A tryptophan on a helix, flanked by valine, glycine and isoleucine, marks a hydrophobic patch on an acylphosphatase from Bacteroidota, here the target of a nanobody. All structures and binding outcomes below are computed, and none is measured.

Target sequence: MPVKSIFLVIAGRVQGVGYRYFAQHKAVELNLSGWVKNTPDGKVEIEATGEPENLNVFVGWMKIGPARAIIKTFAVSEITPTRTFTNFTIR

Starting nanobody: QLQLVESGGGLVQAGGSMRLSCAASGSIINSINGWHRQAPGKQRELVAAIYRESTDYDDSVKGRFTISRDNTKNTVYLQMNSLKVEDTAVYYCARVDLNEDGDEYWGQGTQVTVSS

This is the structural model for those sequences.
Amino acid sequence: MPVKSIFLVIAGRVQGVGYRYFAQHKAVELNLSGWVKNTPDGKVEIEATGEPENLNVFVGWMKIGPARAIIKTFAVSEITPTRTFTNFTIR
Amino acid sequence: QLQLVESGGGLVQAGGSMRLSCAASGSIINSINGWHRQAPGKQRELVAAIYRESTDYDDSVKGRFTISRDNTKNTVYLQMNSLKVEDTAVYYCARVDLNEDGDEYWGQGTQVTVSS
């Protein structure tokens, strides 16, 4: 199956609640590569690449988030990857 | 048109146990299922979620609550042990479908009241 790359933007109470570590943990379990970061305007951004079925599961988990998170907006788009990643890092 | 029906809530004394059920009108295999709760004056928060054998819990319930599922009955369970007064809340079951649309579904909620 061809791999697919997605970009996520999540807003709400999503910084300081363990969101980035939650994302990394799920990405590793799902054999995804890419990164997650906090933005200066209080959002979380994610680039993820992997098998489409695993990406669907990952997006499902990102919509749930860690228990302390409150997600108010959630945007996902398919992208052309910015580069090849070999792991999933927190930025 | 998927439906989620909660049951099992009610009044229980502190230290007691209670099991909540969330029956779905369709297959739960390709979905993430869970419970959230909302105490008076607080925001809704995740309690537990499950996908296949993978589970996630809020730290405040870890070790006391267990989420599980029965794929043949399309039902998700929350076993709540060692209940505390602070567990008092409306409990909502929730579902995220694992398709490209990622549809989210919520039950109507069931009251759990823990008395001292």

Numbering is sequential along each chain and follows no antibody scheme. At the start, the binder's Ile32 in CDR1 and Ala49, Tyr51 and Asp56 in CDR2 surround that tryptophan, Trp61, while CDR3 lies along the same helix. Every replacement is in the binder, and each candidate is compared with the reference, the best design so far.

The first candidate is Val96→Trp + Asp101→Asn, in CDR3. Val96 rests on the target's Ile64, and Asp101 grazes its Lys63. This variant is predicted to bind more strongly and becomes the reference. Trp96 stays on Ile64, perhaps covering it more fully, while Asn101 has no steady partner. Elsewhere, hydrogen bonds form to the target's Lys26 and Asn56, and contacts with its Lys63 and Ile70 lapse. Neither replacement can be credited alone.

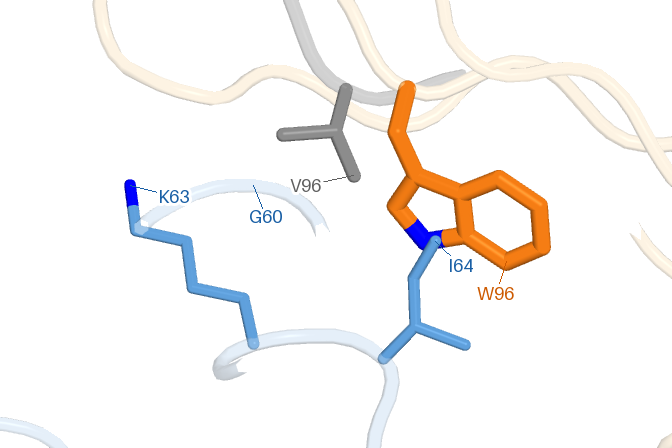
Val96→Trp beside the target's Gly60, Lys63 and Ile64, with the old side chain gray, the new one orange and target residues blue. Each close-up shows one of several predicted models, with close polar atoms joined by dashes; some don't hold up in repeat predictions, and the text doesn't count them.

Tyr51→Asn alters a CDR2 residue that lies against the target's Val57 and Trp61. The nanobody is expected to bind far more loosely, and no reliable arrangement of the complex emerges. A short polar amide probably cannot cover these nonpolar side chains as a ring does.

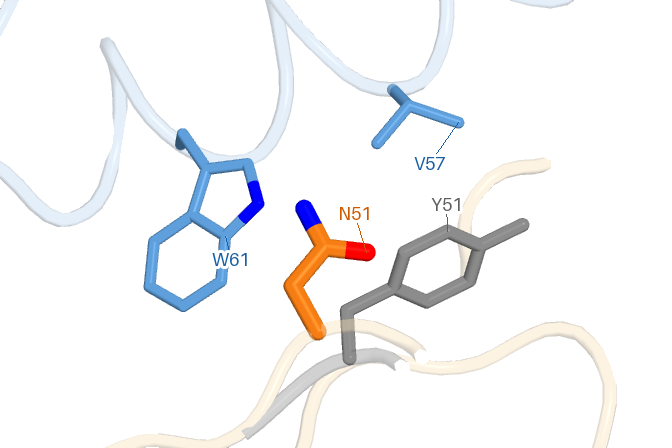
Tyr51→Asn laid onto the reference pose, with the target's Val57 and Trp61.

Tyr51→Phe + Leu98→His changes the same tyrosine and a CDR3 leucine, which touches the target's Val57 and hydrogen-bonds through its backbone to the target's Asn56. When the pair is modelled, the complex is greatly destabilized, leaving its contacts uncertain. The cause could be a ring with no polar group at position 51, a polar side chain at position 98, or both.

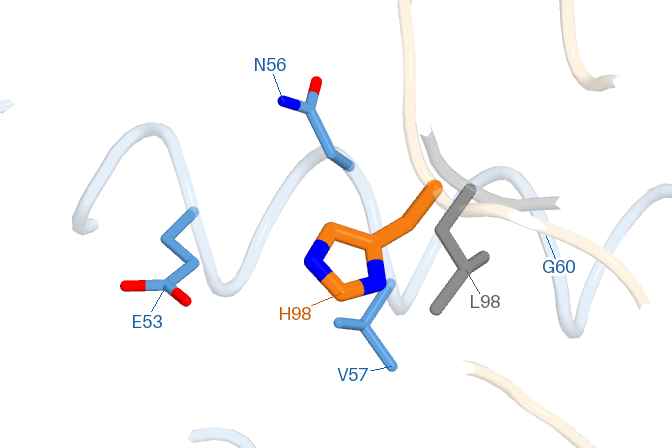
Leu98→His near the target's Glu53, Asn56, Val57 and Gly60.

In Asp56→Tyr + Leu98→Phe, the outgoing aspartate lies against the target's Phe22, and the leucine against its Val57. Predicted affinity moves upward, and both replacements are carried forward. Tyr56 spans the target's Phe22, Trp61, Pro66 and Ala67 and hydrogen-bonds to the Ala67 backbone. Phe98 contacts the target's Asn56 and Val57 but gives up the backbone bond. Tyrosine plausibly suits an aromatic recess with a polar edge, although its share of the gain is not isolated.

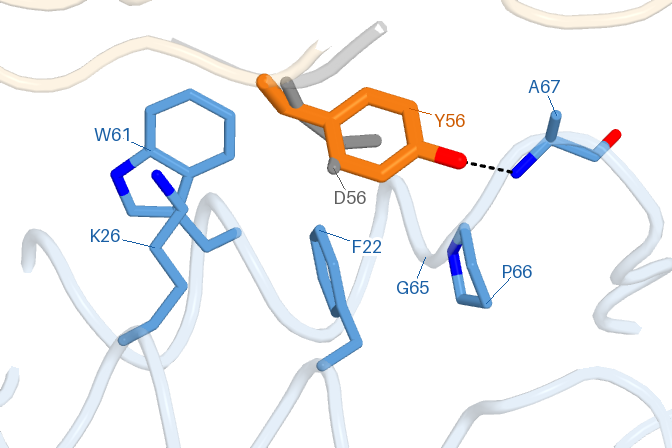
Asp56→Tyr among the target's Phe22, Trp61, Pro66 and Ala67.

Ser54→Phe + Phe98→Met replaces a CDR2 serine hydrogen-bonded to the target's Lys26 and Glu29, along with the ring on its Asn56 and Val57. The variant is predicted to bind much less strongly, and the computation cannot place it with confidence. A phenyl ring cannot reproduce the bonds of a hydroxyl, and flexible methionine may add a cost of its own.

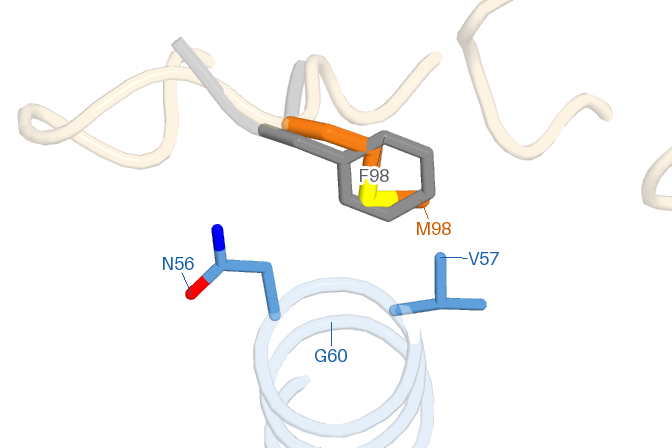
Phe98→Met beside the target's Asn56, Val57 and Gly60.

Tyr56→Phe + Phe98→Val changes the tyrosine bonded to the target's Ala67 and the ring over its Val57. Binding is predicted to be far looser. Phe56 keeps the target's Phe22 and Trp61 but loses Pro66 and Ala67, whereas Val98 retains both neighbours of its predecessor. This suggests that the hydroxyl ties the ring to the target's loop, though the smaller valine may also matter.

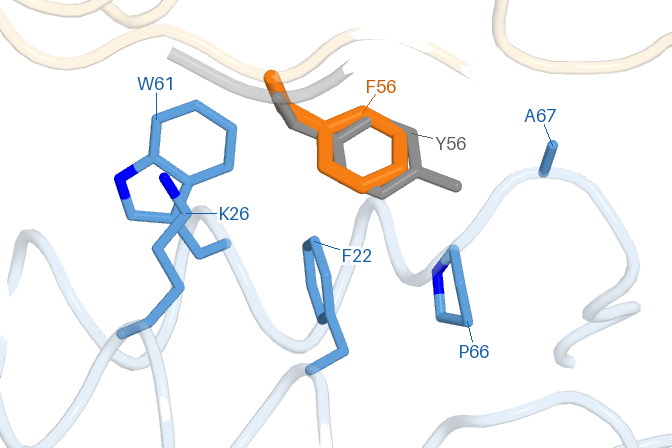
Tyr56→Phe with the target's Phe22, Trp61, Pro66 and Ala67.

The next candidate is Ile32→Val + Ile50→Leu + Ser54→Ile + Phe98→Ser. Ile32 covers the target's Gly60, Trp61 and Ile64, and Ile50 in CDR2 brushes Trp61. Ser54 bonds to the target's Lys26 and Glu29, and Phe98 meets its Asn56 and Val57. In the model, the complex is severely destabilized and has no dependable geometry. Nonpolar surface and a bonding hydroxyl are removed together, so the loss cannot be apportioned.

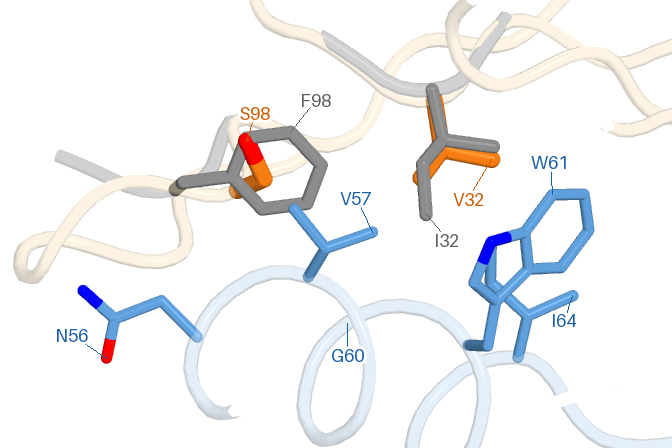
Ile32→Val + Phe98→Ser laid onto the reference pose, with the target's Asn56, Val57, Gly60, Trp61 and Ile64.

Ile32→Val alone shortens the side chain on the target's Gly60, Trp61 and Ile64 by one carbon. Computed affinity drops sharply, and no convincing binding mode remains. Glycine leaves a hollow on a helix surface, and isoleucine may fill this one where valine falls short.

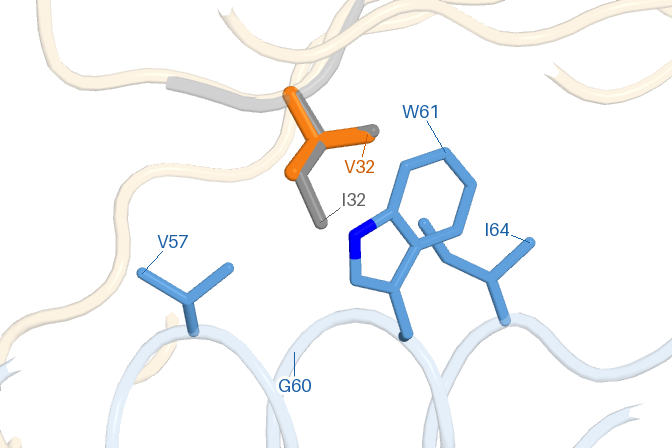
Ile32→Val laid onto the reference pose, with the target's Val57, Gly60, Trp61 and Ile64.

Ile50→Val makes the same chemical change at a residue that only skims the target's Trp61. This variant is expected to bind more strongly and becomes the reference. Val50 remains marginal to the interface, and the binder's framework Leu46 loses contact with the target's Ala67. The contacts do not explain the gain.

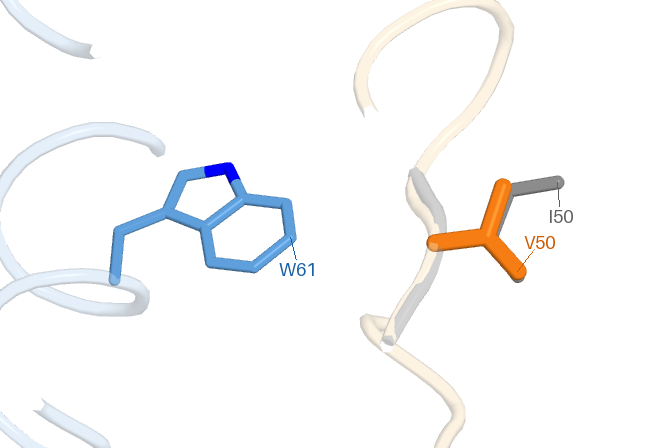
Ile50→Val near the target's Trp61.

Tyr56→Asp + Trp96→Val restores two starting residues, replacing the rings on the target's Phe22, Trp61 and Pro66 and on its Ile64. The prediction is for much looser binding, with no settled placement. Both side chains shrink, so lost burial is a likely cause, along with removal of the tyrosine hydroxyl.

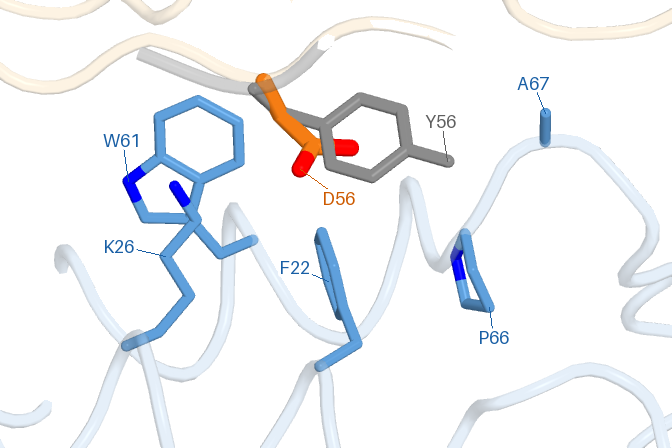
Tyr56→Asp with the target's Phe22, Trp61, Pro66 and Ala67.

Ile32→Leu + Asp58→Thr changes the isoleucine over the target's Gly60 and a CDR2 aspartate that touches its Ala67 and forms a salt bridge with its Arg68. When these are modelled, the complex is strongly destabilized, and new contacts cannot be assigned. Leucine matches isoleucine in size but branches differently, which may spoil the fit; the threonine could also contribute.

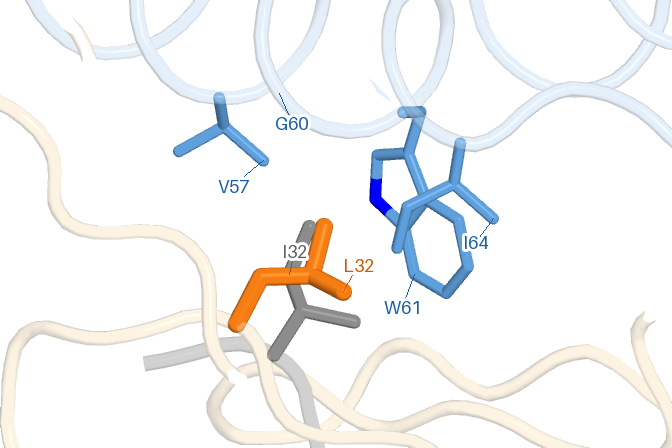
Ile32→Leu beside the target's Val57, Gly60, Trp61 and Ile64.

Ile32→Met + Trp96→Leu exchanges two residues that share the target's Ile64. Predicted affinity falls steeply, and the nanobody's position becomes uncertain. Both newcomers are hydrophobic, which suggests that this patch selects for shape and size as well.

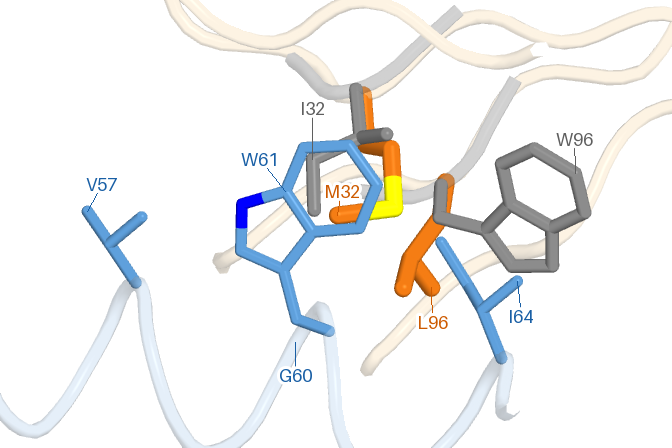
Ile32→Met + Trp96→Leu laid onto the reference pose, with the target's Val57, Gly60, Trp61 and Ile64.

Ser54→Phe + Thr55→Ala alters adjacent CDR2 residues. The serine hydrogen-bonds to the target's Lys26 and Glu29, and the threonine backbone to the same lysine. The variant is computed to bind far less strongly. Phe54 leans on Glu29 without bonding to it, and Ala55 only grazes the two charged residues. The loss of all these hydrogen bonds is the likely cost.

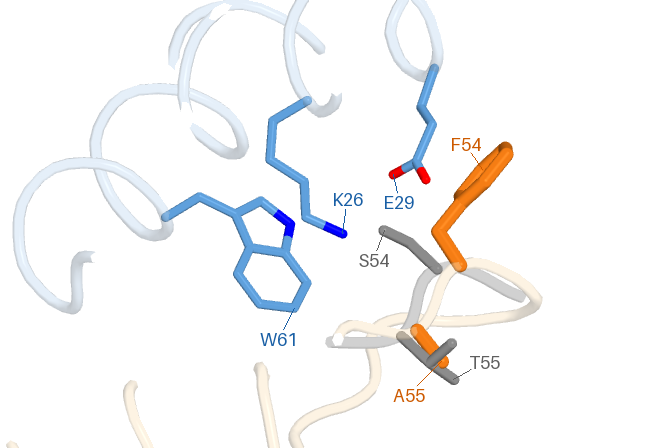
Ser54→Phe + Thr55→Ala beside the target's Lys26, Glu29 and Trp61.

Ser54→Phe + Asp58→Gly replaces the same serine together with the aspartate that meets the target's Ala67 and Arg68. The nanobody is expected to bind more loosely. Phe54 again lies against the target's Glu29, Gly58 scarcely reaches Ala67, and Arg68 loses its salt bridges to both Asp58 and the binder's Glu45. The missing serine bonds are a plausible cause, since every candidate carrying Phe54 falls behind, but that replacement is never tested alone.

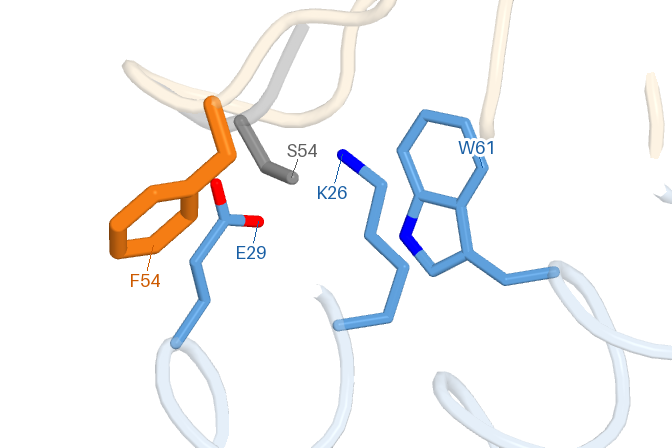
Ser54→Phe with the target's Lys26, Glu29 and Trp61.

In Ala49→Phe + Trp96→Tyr, the original alanine abuts the target's Trp61, and the tryptophan its Ile64. The modelled complex is greatly destabilized, and no trustworthy structure results. A phenyl ring may not fit where a methyl group sits, or tyrosine may cover Ile64 less well.

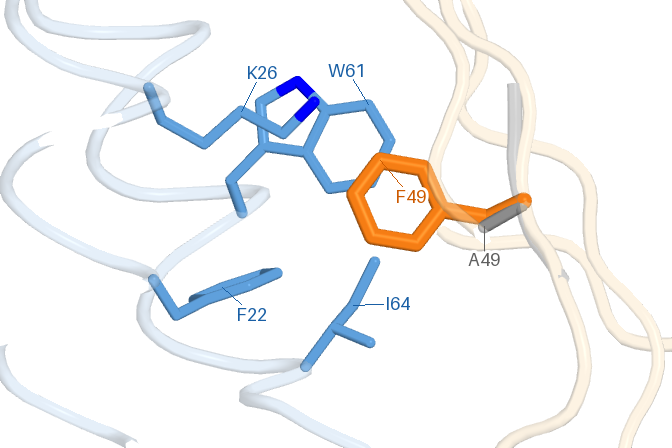
Ala49→Phe laid onto the reference pose, with the target's Phe22, Lys26, Trp61 and Ile64.

The next candidate is Tyr51→His + Thr55→Glu + Asp58→Gln + Phe98→Leu. Tyr51 lies on the target's Val57 and Trp61, and the Thr55 backbone bonds to its Lys26. Asp58 meets the target's Ala67 and Arg68, and Phe98 now rests on its Val57 and Gly60. Predicted affinity rises, and this candidate becomes the reference. His51 keeps both partners of the tyrosine, Glu55 keeps the backbone bond, and Gln58 stays on Ala67, although both salt bridges to Arg68 disappear. Leu98 touches Val57 and regains the backbone bond to the target's Asn56. That bond may help, and the salt bridges appear dispensable here, but no single replacement can be credited.

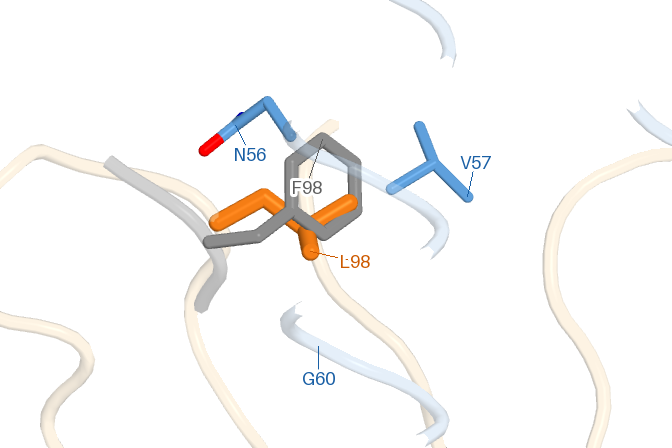
Phe98→Leu beside the target's Asn56, Val57 and Gly60.

Tyr56→Asn + Leu98→Asp replaces the ring that spans the target's Phe22, Trp61 and Pro66 and bonds to its Ala67, along with the leucine on its Val57. The variant is predicted to bind much less strongly. Asn56 of the binder retains only Trp61, while Asp98 keeps its backbone bond but leaves Val57. The binder's Ile32 picks up Val57, and Glu55 loses its bond to the target's Lys26. Short polar side chains probably leave too much nonpolar surface uncovered.

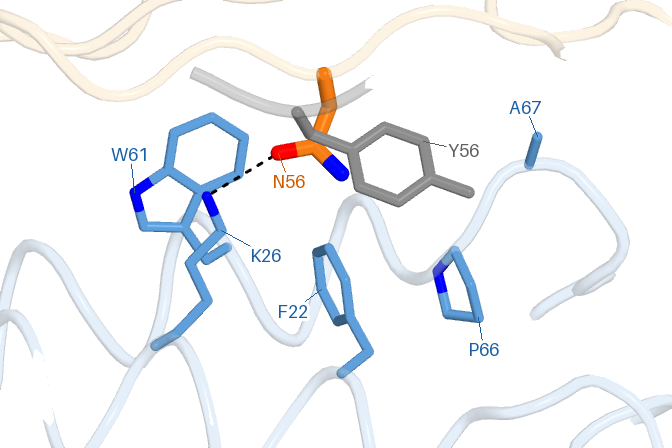
Tyr56→Asn with the target's Phe22, Trp61, Pro66 and Ala67.

The best design overall is therefore the reference that introduced His51. It differs from the start by Ile50→Val + Tyr51→His + Thr55→Glu + Asp56→Tyr + Asp58→Gln + Val96→Trp + Asp101→Asn. It is predicted to bind far more strongly than the starting nanobody, and its interface is modelled with confidence.

Final nanobody: QLQLVESGGGLVQAGGSMRLSCAASGSIINSINGWHRQAPGKQRELVAAVHRESEYYQDSVKGRFTISRDNTKNTVYLQMNSLKVEDTAVYYCARWDLNENGDEYWGQGTQVTVSS

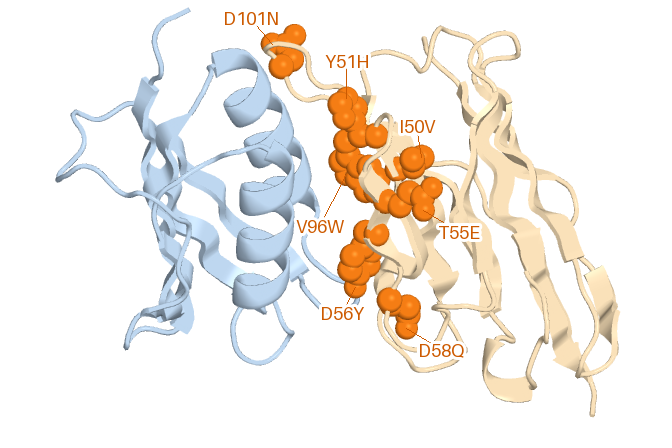
The whole final complex, with the target pale blue, the binder pale orange and the side chains that differ from the start as orange spheres.

The predictions favor a binder that encloses the target's Trp61 and its helix neighbours with closely fitted side chains. On the binder, that means isoleucine at 32, a small alanine at 49, a ring with a polar group (tyrosine or histidine) at 51, tryptophan at 96, and leucine or phenylalanine at 98. Tyrosine at 56 joins this core to the target's Phe22 and to the backbone of its Ala67. At the polar rim, the binder's Ser54 and the backbone of position 55 supply hydrogen bonds to the target's Lys26, with the serine also reaching its Glu29. Valine is favored at binder position 50 for reasons the contacts do not show, and position 58 need not be charged.

The clearest things to avoid are valine at 32 and asparagine at 51, each of which sharply lowers predicted affinity on its own. Candidates with several replacements also argue, less directly, against bulk at 49, nonpolar residues at 54, loss of the ring or hydroxyl at 56, smaller residues at 96 and polar ones at 98.